# Fitting a minibinder to a cyclic nucleotide-binding domain

How can a small protein cover a greasy surface without stranding the polar groups scattered across it? That is the problem posed by this site on a cyclic nucleotide-binding domain-containing protein from Bdelloidea, where valines, leucines and phenylalanines lie among charged side chains and exposed backbone. All structures and binding effects described here are computed, and none has been measured.

Target sequence: MKILSGSPQADKPHTPVISLDWTECLDKRPTDRTSDDLDTIFSKLKDVKAFEKFHPLLIQQLCYYSYFENLEKGVTLFRTGDLGANWFAILSGNVDVCVPAENGKGHTLICTLEAGAAFGESILYDTPRNATVITSSIVMLLRVEQKDFKILWERNKQYMHGVITSLSRLTNTLGNR

Starting binder, 65 residues: RRRDRRDLDGRRRRGASPRQIRRIVNVLREIKEENPNLSNKEIAELLVRFAPDFVVDFLRRRRRR

Predicted structure:
């Protein structure tokens, strides 16, 4: 019944913290989470790299709205051309970002993104996805449905500048010439 | 935890037309040509985070008028 995955990588990262089962707090439906669940989730999410530019109030709201997913390798999150329905943040594992190949046959891998990546903000505008994203390992992620993400965005516009400006290096390099 | 929550991503539409796919391929080529210093990770983030029209407008702003 249960095979322990005593993880083969011997380099366990670390000392455990007292919030040992925080993904179980996320695995409840959002409406079933208690205030203790939310505190536990927040204590972990505030340190995730994907959220390092997020204001704490926004992170707190993510603890309430998000759904947890534990996916096998090879699961497609979305395809080029699809209308998006979720925003995503990778908690562990890797995903591949691909686009159609220039010759029109097959797909070209652009990059693999890892834990800490967050993406999908284009759902604010009901526009098609520019790329295909597929899990390339077992992935734990959280997702926020489009309707909830729009609410979070509208209520927190004053705090969202850090979320959008993760590409500010690109803006400075390109737009300031 | 349900796996089939309501048409979770990748099943809402059949995807882009061939014309839209060519547009995305062309945009990627323009990004690489106009911005040779971008890493593949930065390109991937641009593609997965932003709407197509934003990506095109972002590239156009590099041209000084």
């Amino acid at each position: 019944m249960k095979i322990l995955s005593g993880s083969p990588q011997a380099d366990k990262p670390h000392t455990p913290v007292i919030s040992l089962d925080w993904t179980e707090c996320l695995d409840k439906r959002p409406t079933d989470r208690t205030s203790d669940d939310l505190d536990t989730i927040f204590s972990k999410l505030k340190d995730v790299k994907a959220f390092e530019k997020f204001h704490p109030l926004l992170i707190q709201q993510l603890c309430y709205y998000s759904y947890f997913e534990n996916l096998e390798k090879g699961v497609t999150l979305f395809r080029t051309g699809d209308l998006g329905a979720n925003w995503f943040a990778i908690l562990s594992g890797n995903v591949d970002v691909c686009v159609p190949a220039e010759n029109g046959k097959g797909h070209t891998l652009i990059c693999t993104l890892e834990a800490g990546a967050a993406f999908g903000e284009s759902i604010l505008y009901d526009t098609p996805r520019n790329a295909t994203v597929i899990t390339s390992s077992i992935v734990m992620l959280l997702r926020v449905e489009q309707k909830d993400f729009k609410i979070l965005w509208e209520r927190n516009k004053q705090y969202m500048h850090g979320v959008i400006t993760s590409l500010s290096r690109l803006t400075n390099t390109l737009g300031n010439r | 935890r349900r796996r089939d929550r309501r048409d979770l991503d990748g099943r809402r539409r059949r995807g882009a037309s061939p014309r839209q796919i060519r547009r995305i391929v062309n945009v990627l080529r323009e990004i690489k040509e106009e911005n040779p210093n971008l890493s593949n990770k930065e390109i991937a983030e641009l593609l997965v985070r932003f709407a197509p029209d934003f990506v095109v407008d972002f590239l156009r702003r590099r041209r000084r008028r």

Each mutant is made from the best design so far, the incumbent, and compared with it. Mutations are always in the binder.

## The first helix and its surroundings

What does I24V do to the first helix, where Ile24 rests against the target's Thr80 and Asn130? Predicted binding is about the same, so the starting design stays. Valine keeps Asn130 and trades Thr80 for Val99, while the binder's Leu8 picks up the target's Leu77. Either branched side chain seems adequate here.

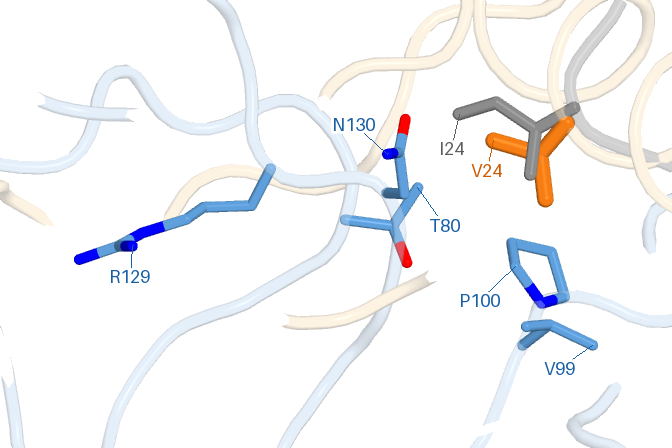
I24V near the target's Thr80, Val99 and Asn130, with the old side chain gray, the new one orange and target residues blue. Throughout, dashed lines are the polar contacts of just the one model drawn; only those that persist from model to model count as bonds in the text.

How does A16L+R49Y fare? Ala16, in a loop, only grazes the target's Thr80 and Gly81. Arg49, in the second helix, lies against Phe119, forms a salt bridge with Glu121 and hydrogen-bonds to Ser122, Val163 and Ser166. The result is a large predicted loss, and the model cannot place the mutant reliably. Tyrosine's inability to pair charges with Glu121 is a plausible cause, though Leu16 may share the blame.

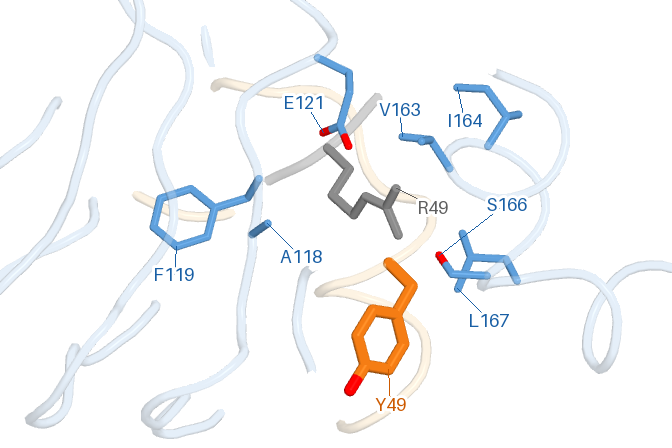
R49Y laid onto the earlier design's pose, beside the target's Phe119, Glu121 and Ser166.

What about D9V, which replaces a loop aspartate that touches the target's Phe78, hydrogen-bonds to Ala85 and Asn86, and pairs with Arg129? Computed binding holds level, and the mutation is not kept. Valine gives up those contacts and leans on Thr76. Perhaps the polar bonds do little more than repay the cost of stripping water from the aspartate.

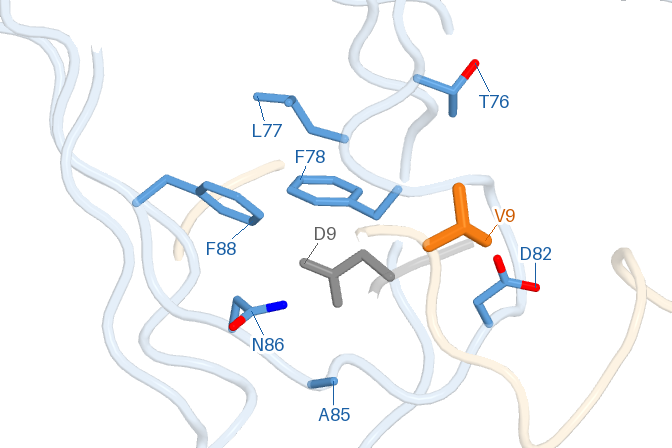
D9V among the target's Thr76, Phe78, Ala85 and Asn86.

What follows from L28P, at a first-helix leucine that meets the target's Val99? The modelled interaction is essentially unchanged, and the incumbent remains. Proline reaches both Val99 and Ile110. The binder's Ala16 gains contacts with Gly81 and Pro128, and its Ile21 moves from Pro100 to Thr80. Proline often strains a helix, but this region appears able to adjust.

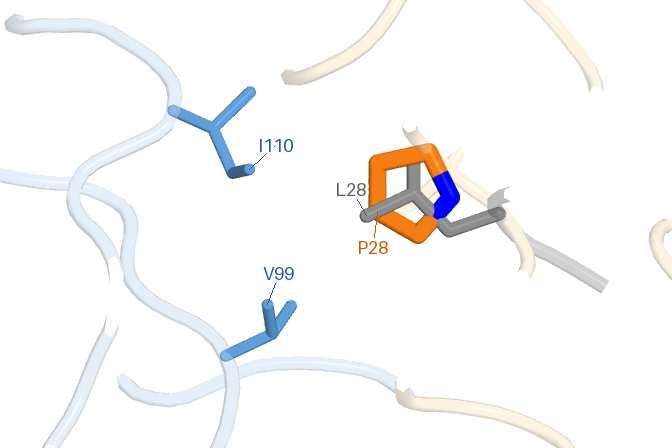
L28P beside the target's Val99 and Ile110.

Does R1E matter, reversing the charge of a terminal arginine that brushes the target's Asp27 and Phe68? Predicted binding hardly moves, and the mutation is dropped. Glutamate finds no lasting partner, suggesting that this end is too loosely engaged for its charge to count.

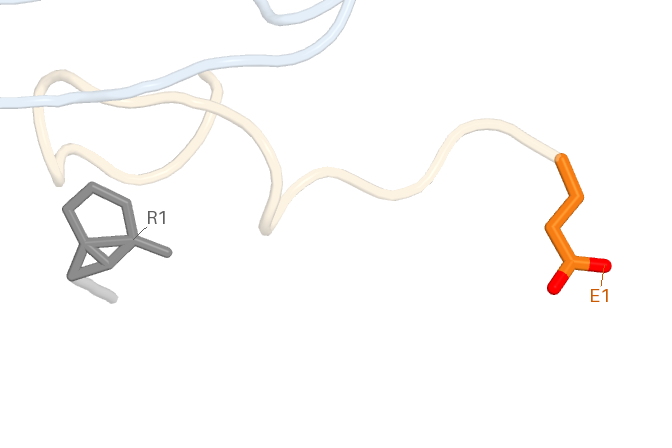
R1E, with the old binder laid onto the new pose and no target residue close enough to draw.

## The second helix and its flanking loops

What happens with V48S? Val48 sits against the target's Val97 and Phe119, and its backbone hydrogen-bonds to that of Gly120. Computed binding goes down sharply, leaving no trustworthy pose. Serine could in principle make the same backbone bond, so the likely trouble is a small hydroxyl side chain where nonpolar bulk is needed.

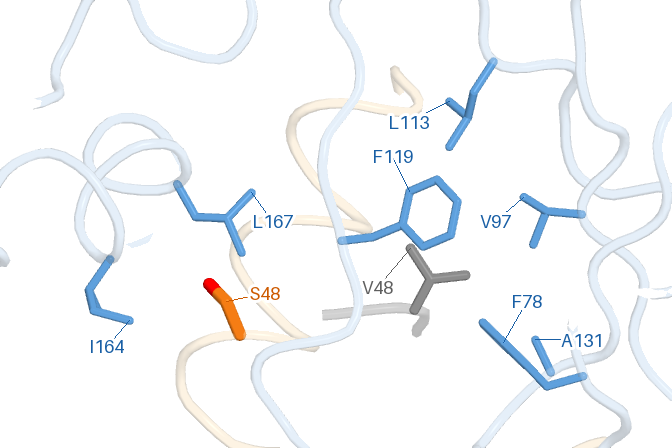
V48S laid onto the earlier design's pose, near the target's Phe78, Val97 and Phe119.

And R49P, at the arginine that pairs with the target's Glu121 and bonds to Ser122 through its backbone? The modelled interaction gets much weaker, and no reliable complex emerges. Proline lacks arginine's charge, its reach and its backbone NH, so it probably disrupts both side-chain and main-chain bonding.

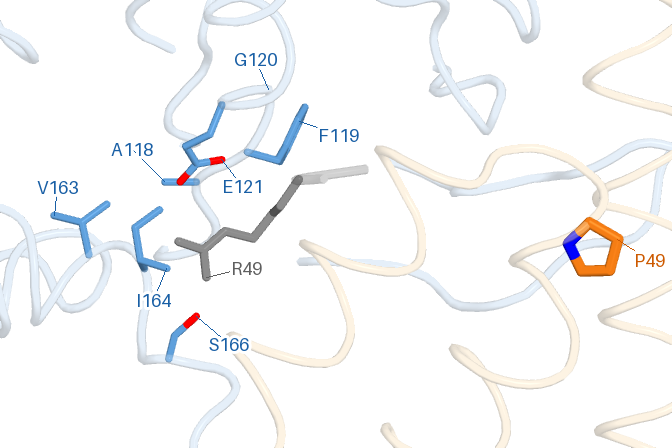
R49P laid onto the earlier design's pose, by the target's Phe119, Gly120 and Glu121.

How does A44L sit where the binder's Ala44 meets the target's Val97? Predicted binding is far weaker, and the mutant's placement is uncertain. Leucine suits a greasy surface chemically, so size is the likely problem: the helix may lie too close to the target's strands to admit much more than a methyl group.

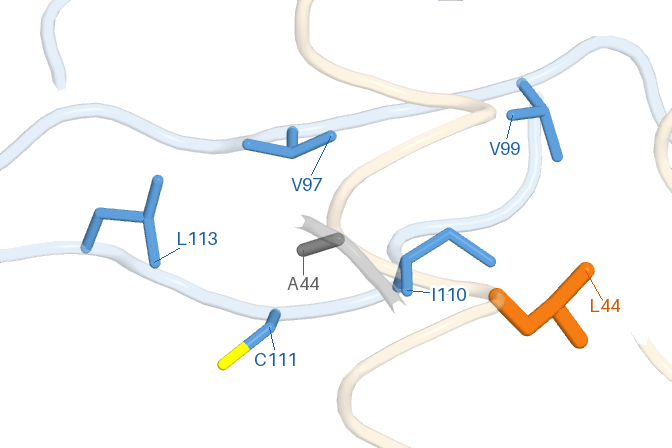
A44L laid onto the earlier design's pose, facing the target's Val97, Ile110 and Cys111.

What comes of N37E+A51P, in the loops on either side of this helix? Asn37 has no consistent partner, while Ala51 touches the target's Thr127. The pair brings a predicted gain and becomes the incumbent. Glu37 also stays clear of the target, but Pro51 adds Tyr125 to the Thr127 contact. The binder's Ile24, Ala44 and Glu45 gain Pro100, Cys111 and Leu113 respectively, while its Ile43 loses Ile110. Proline may stiffen the loop and offer its ring to the tyrosine, although neither mutation is tested alone.

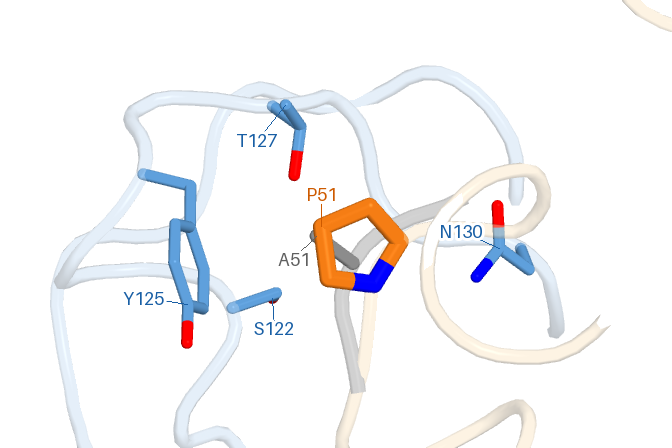
A51P beside the target's Ser122, Tyr125 and Thr127.

## The N-terminal loop and the helical faces

Does R6A make a difference, given that Arg6 skims the target's Val75 and Thr76? Computed binding is much as before, and Arg6 is retained. Alanine lightly touches Arg79. The binder's Asp7 loses its salt bridge to that residue, while Leu8 gains a backbone hydrogen bond to the target's Asn86. The loop seems to have several comparable ways to settle.

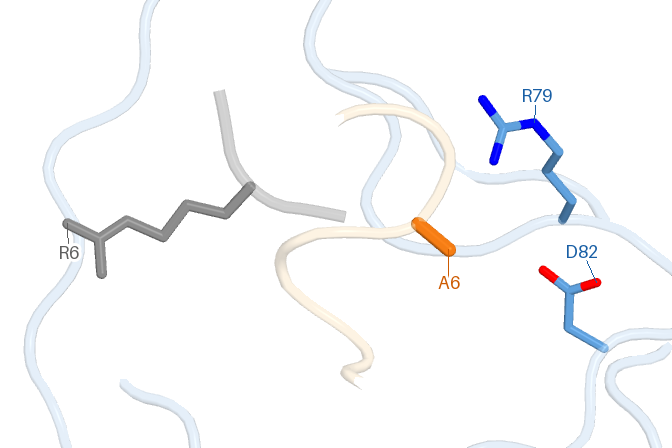
R6A near the target's Arg79 and Asp82, with the old binder laid onto the new pose.

What is the effect of K41F+F58H? Lys41, in the second helix, lies along the target's Cys111 and Leu113, and Phe58, in the third, covers Leu170 and Thr171. Predicted binding is weaker. Phe41 keeps lysine's partners, but His58 merely grazes Asn172. The binder's Glu45 also loses Leu113, and its Arg13 approaches the like-charged Arg79 of the target. Lost nonpolar cover at position 58 is a reasonable suspect, without clearing Phe41.

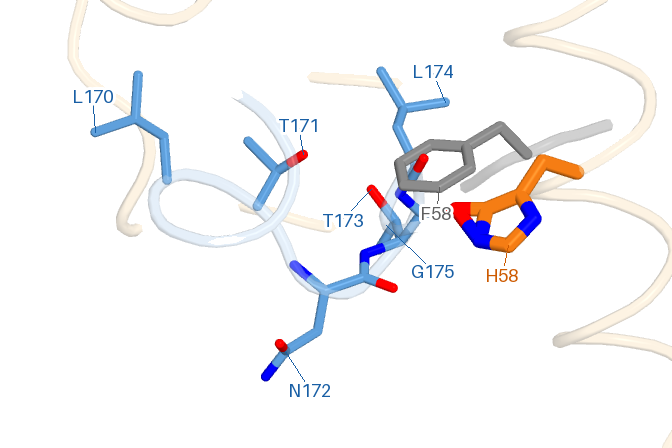
F58H by the target's Leu170, Thr171 and Asn172.

How does L47N behave, where Leu47 lies against the target's Asn130 and hydrogen-bonds to it through the backbone? The predicted loss is large. Asn47 does hydrogen-bond to Asn130, but the packing disappears, as does the backbone bond from the binder's Phe50 to that residue. The binder's Lys41 and Ala44 lose Leu113 and Cys111. Leucine probably helps seat the whole helix, a job that a polar match does not replace.

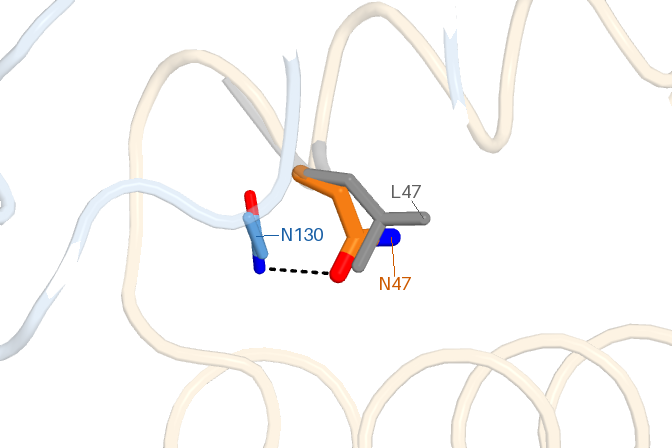
L47N next to the target's Asn130.

Where does R49V+F54Y lead? In the incumbent, Arg49 touches the target's Phe119 and Leu167, pairs with Glu121 and bonds to the Val163 backbone, while Phe54, in the third helix, brushes Tyr125. Computed binding goes down steeply. Val49 still meets Phe119 and Glu121 and keeps the backbone bond to Ser122, but the salt bridge and Val163 bond are gone. Tyr54 just reaches Leu167. Its share is unknown, but all three replacements at position 49 fit a need for arginine's length and charge.

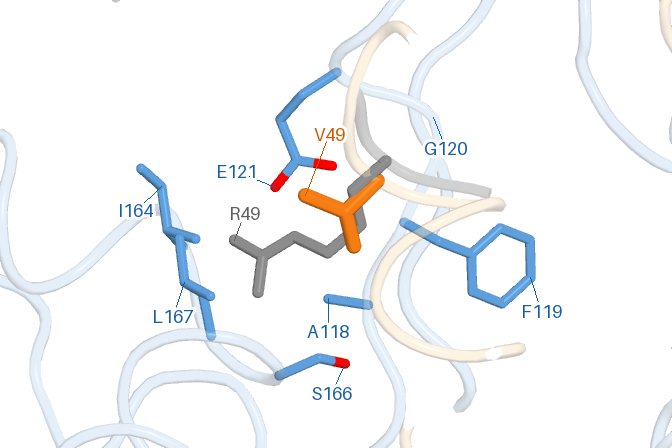
R49V among the target's Phe119, Glu121 and Leu167.

What about R5Y+E42W? Arg5, paired with the target's Glu69 at the start, has no stable partner in the incumbent, and Glu42, in the second helix, touches Leu170. The modelled interaction gets weaker. Tyr5 makes only glancing contact with Val75, and Trp42 still meets Leu170. The binder's Leu8 gains contacts, but its Asp9, Ile24 and Ala44 lose Phe88, Pro100 and Cys111. The added rings may shift the fit, though their effects cannot be separated.

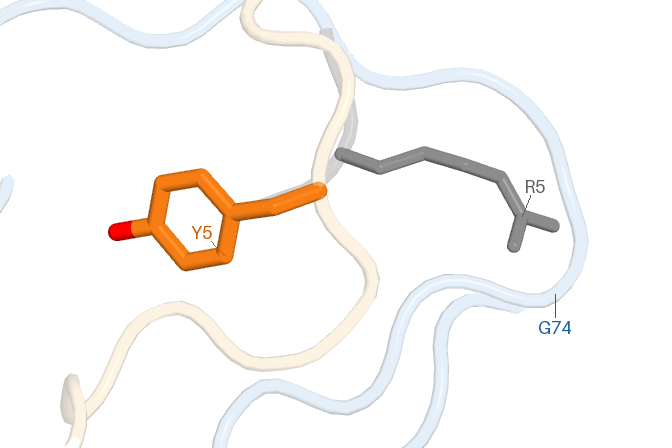
R5Y near the target's Gly74.

## From the second helix into the third

How does the design respond to R6L+F50Q? Arg6 sits loosely by the target's Val75 and Thr76. Phe50, in the connecting loop, presses against Glu121 and Leu167 and makes a backbone hydrogen bond to Asn130. Here there is a predicted loss. Leu6 is as loosely placed as arginine, while Gln50 keeps the backbone bond but neither packing contact. Since position 6 tolerates alanine, the missing aromatic ring is the likelier cause, though it is not isolated.

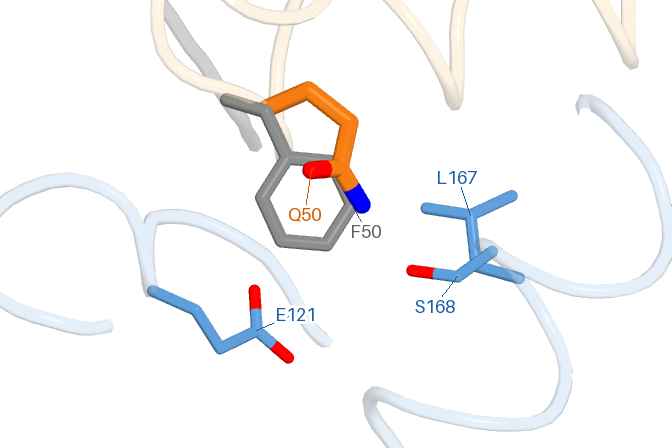
F50Q beside the target's Glu121, Leu167 and Ser168.

What does L38Q+L47H do? Leu38, in a loop, is just within reach of the target's Leu170, and Leu47 has its side-chain and backbone contacts with Asn130. Predicted binding is much weaker, with no dependable pose. Like the asparagine mutant, this suggests that position 47 needs a nonpolar side chain, although Gln38 may contribute.

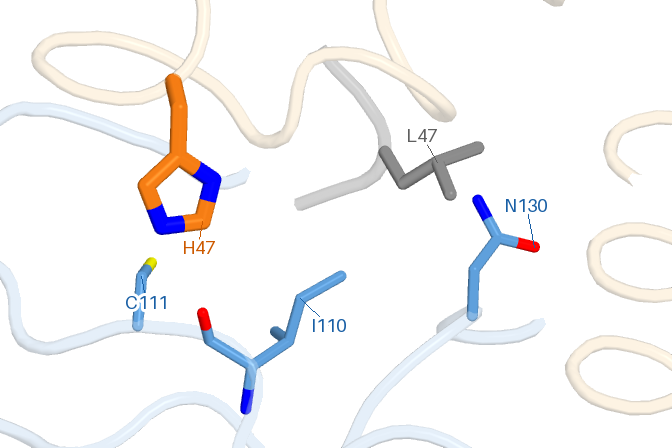
L47H laid onto the earlier design's pose, near the target's Ile110, Cys111 and Asn130.

And P52I, at the start of the third helix, where Pro52 touches the target's Asn130? Computed binding goes up, and the mutation is kept. Isoleucine has the same partner. Elsewhere, the binder's Leu8 gains Leu71 and its Glu45 loses Leu113. These contacts do not clearly explain the gain, though removing one of two consecutive prolines might ease the backbone.

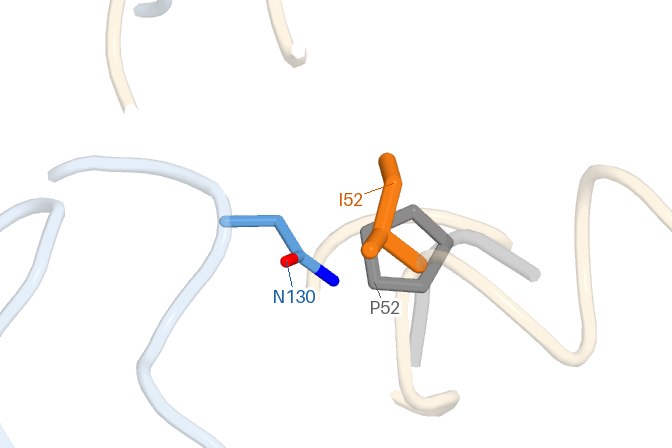
P52I against the target's Asn130.

## The assembled interface

The best design carries N37E+A51P+P52I. Its predicted binding is much stronger than that of the starting design, and its interface is modelled with confidence.

Final binder: RRRDRRDLDGRRRRGASPRQIRRIVNVLREIKEENPELSNKEIAELLVRFPIDFVVDFLRRRRRR

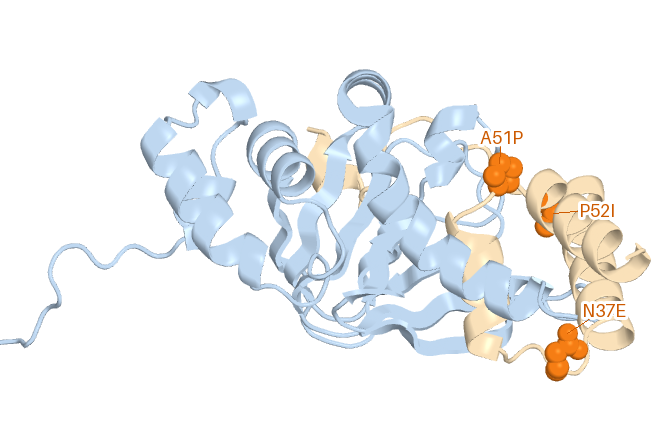
The whole final complex, with the target pale blue, the binder pale orange and side chains that differ from the start as orange spheres.

What does this target want from a binder? The predictions favor a closely seated second helix. Binder position 44 should stay small against the target's Val97, Ile110 and Cys111. Position 47 suits leucine beside Asn130, and position 48 needs nonpolar bulk against Phe78, Val97 and Phe119. Position 49 favors arginine, which pairs with Glu121, while the backbone at 48 and 49 bonds to Gly120 and Ser122.

Beyond that helix, the predictions favor isoleucine over proline at binder position 52. On the less certain evidence of paired mutations, they also favor proline at 51 against the target's Tyr125, and phenylalanines at 50 and 58 against Leu167 and Thr171. The mutations tried singly in the binder's N-terminal loop and first helix make little predicted difference. The changes to avoid are added bulk at 44, polar side chains at 47 or 48, and loss of the arginine at 49.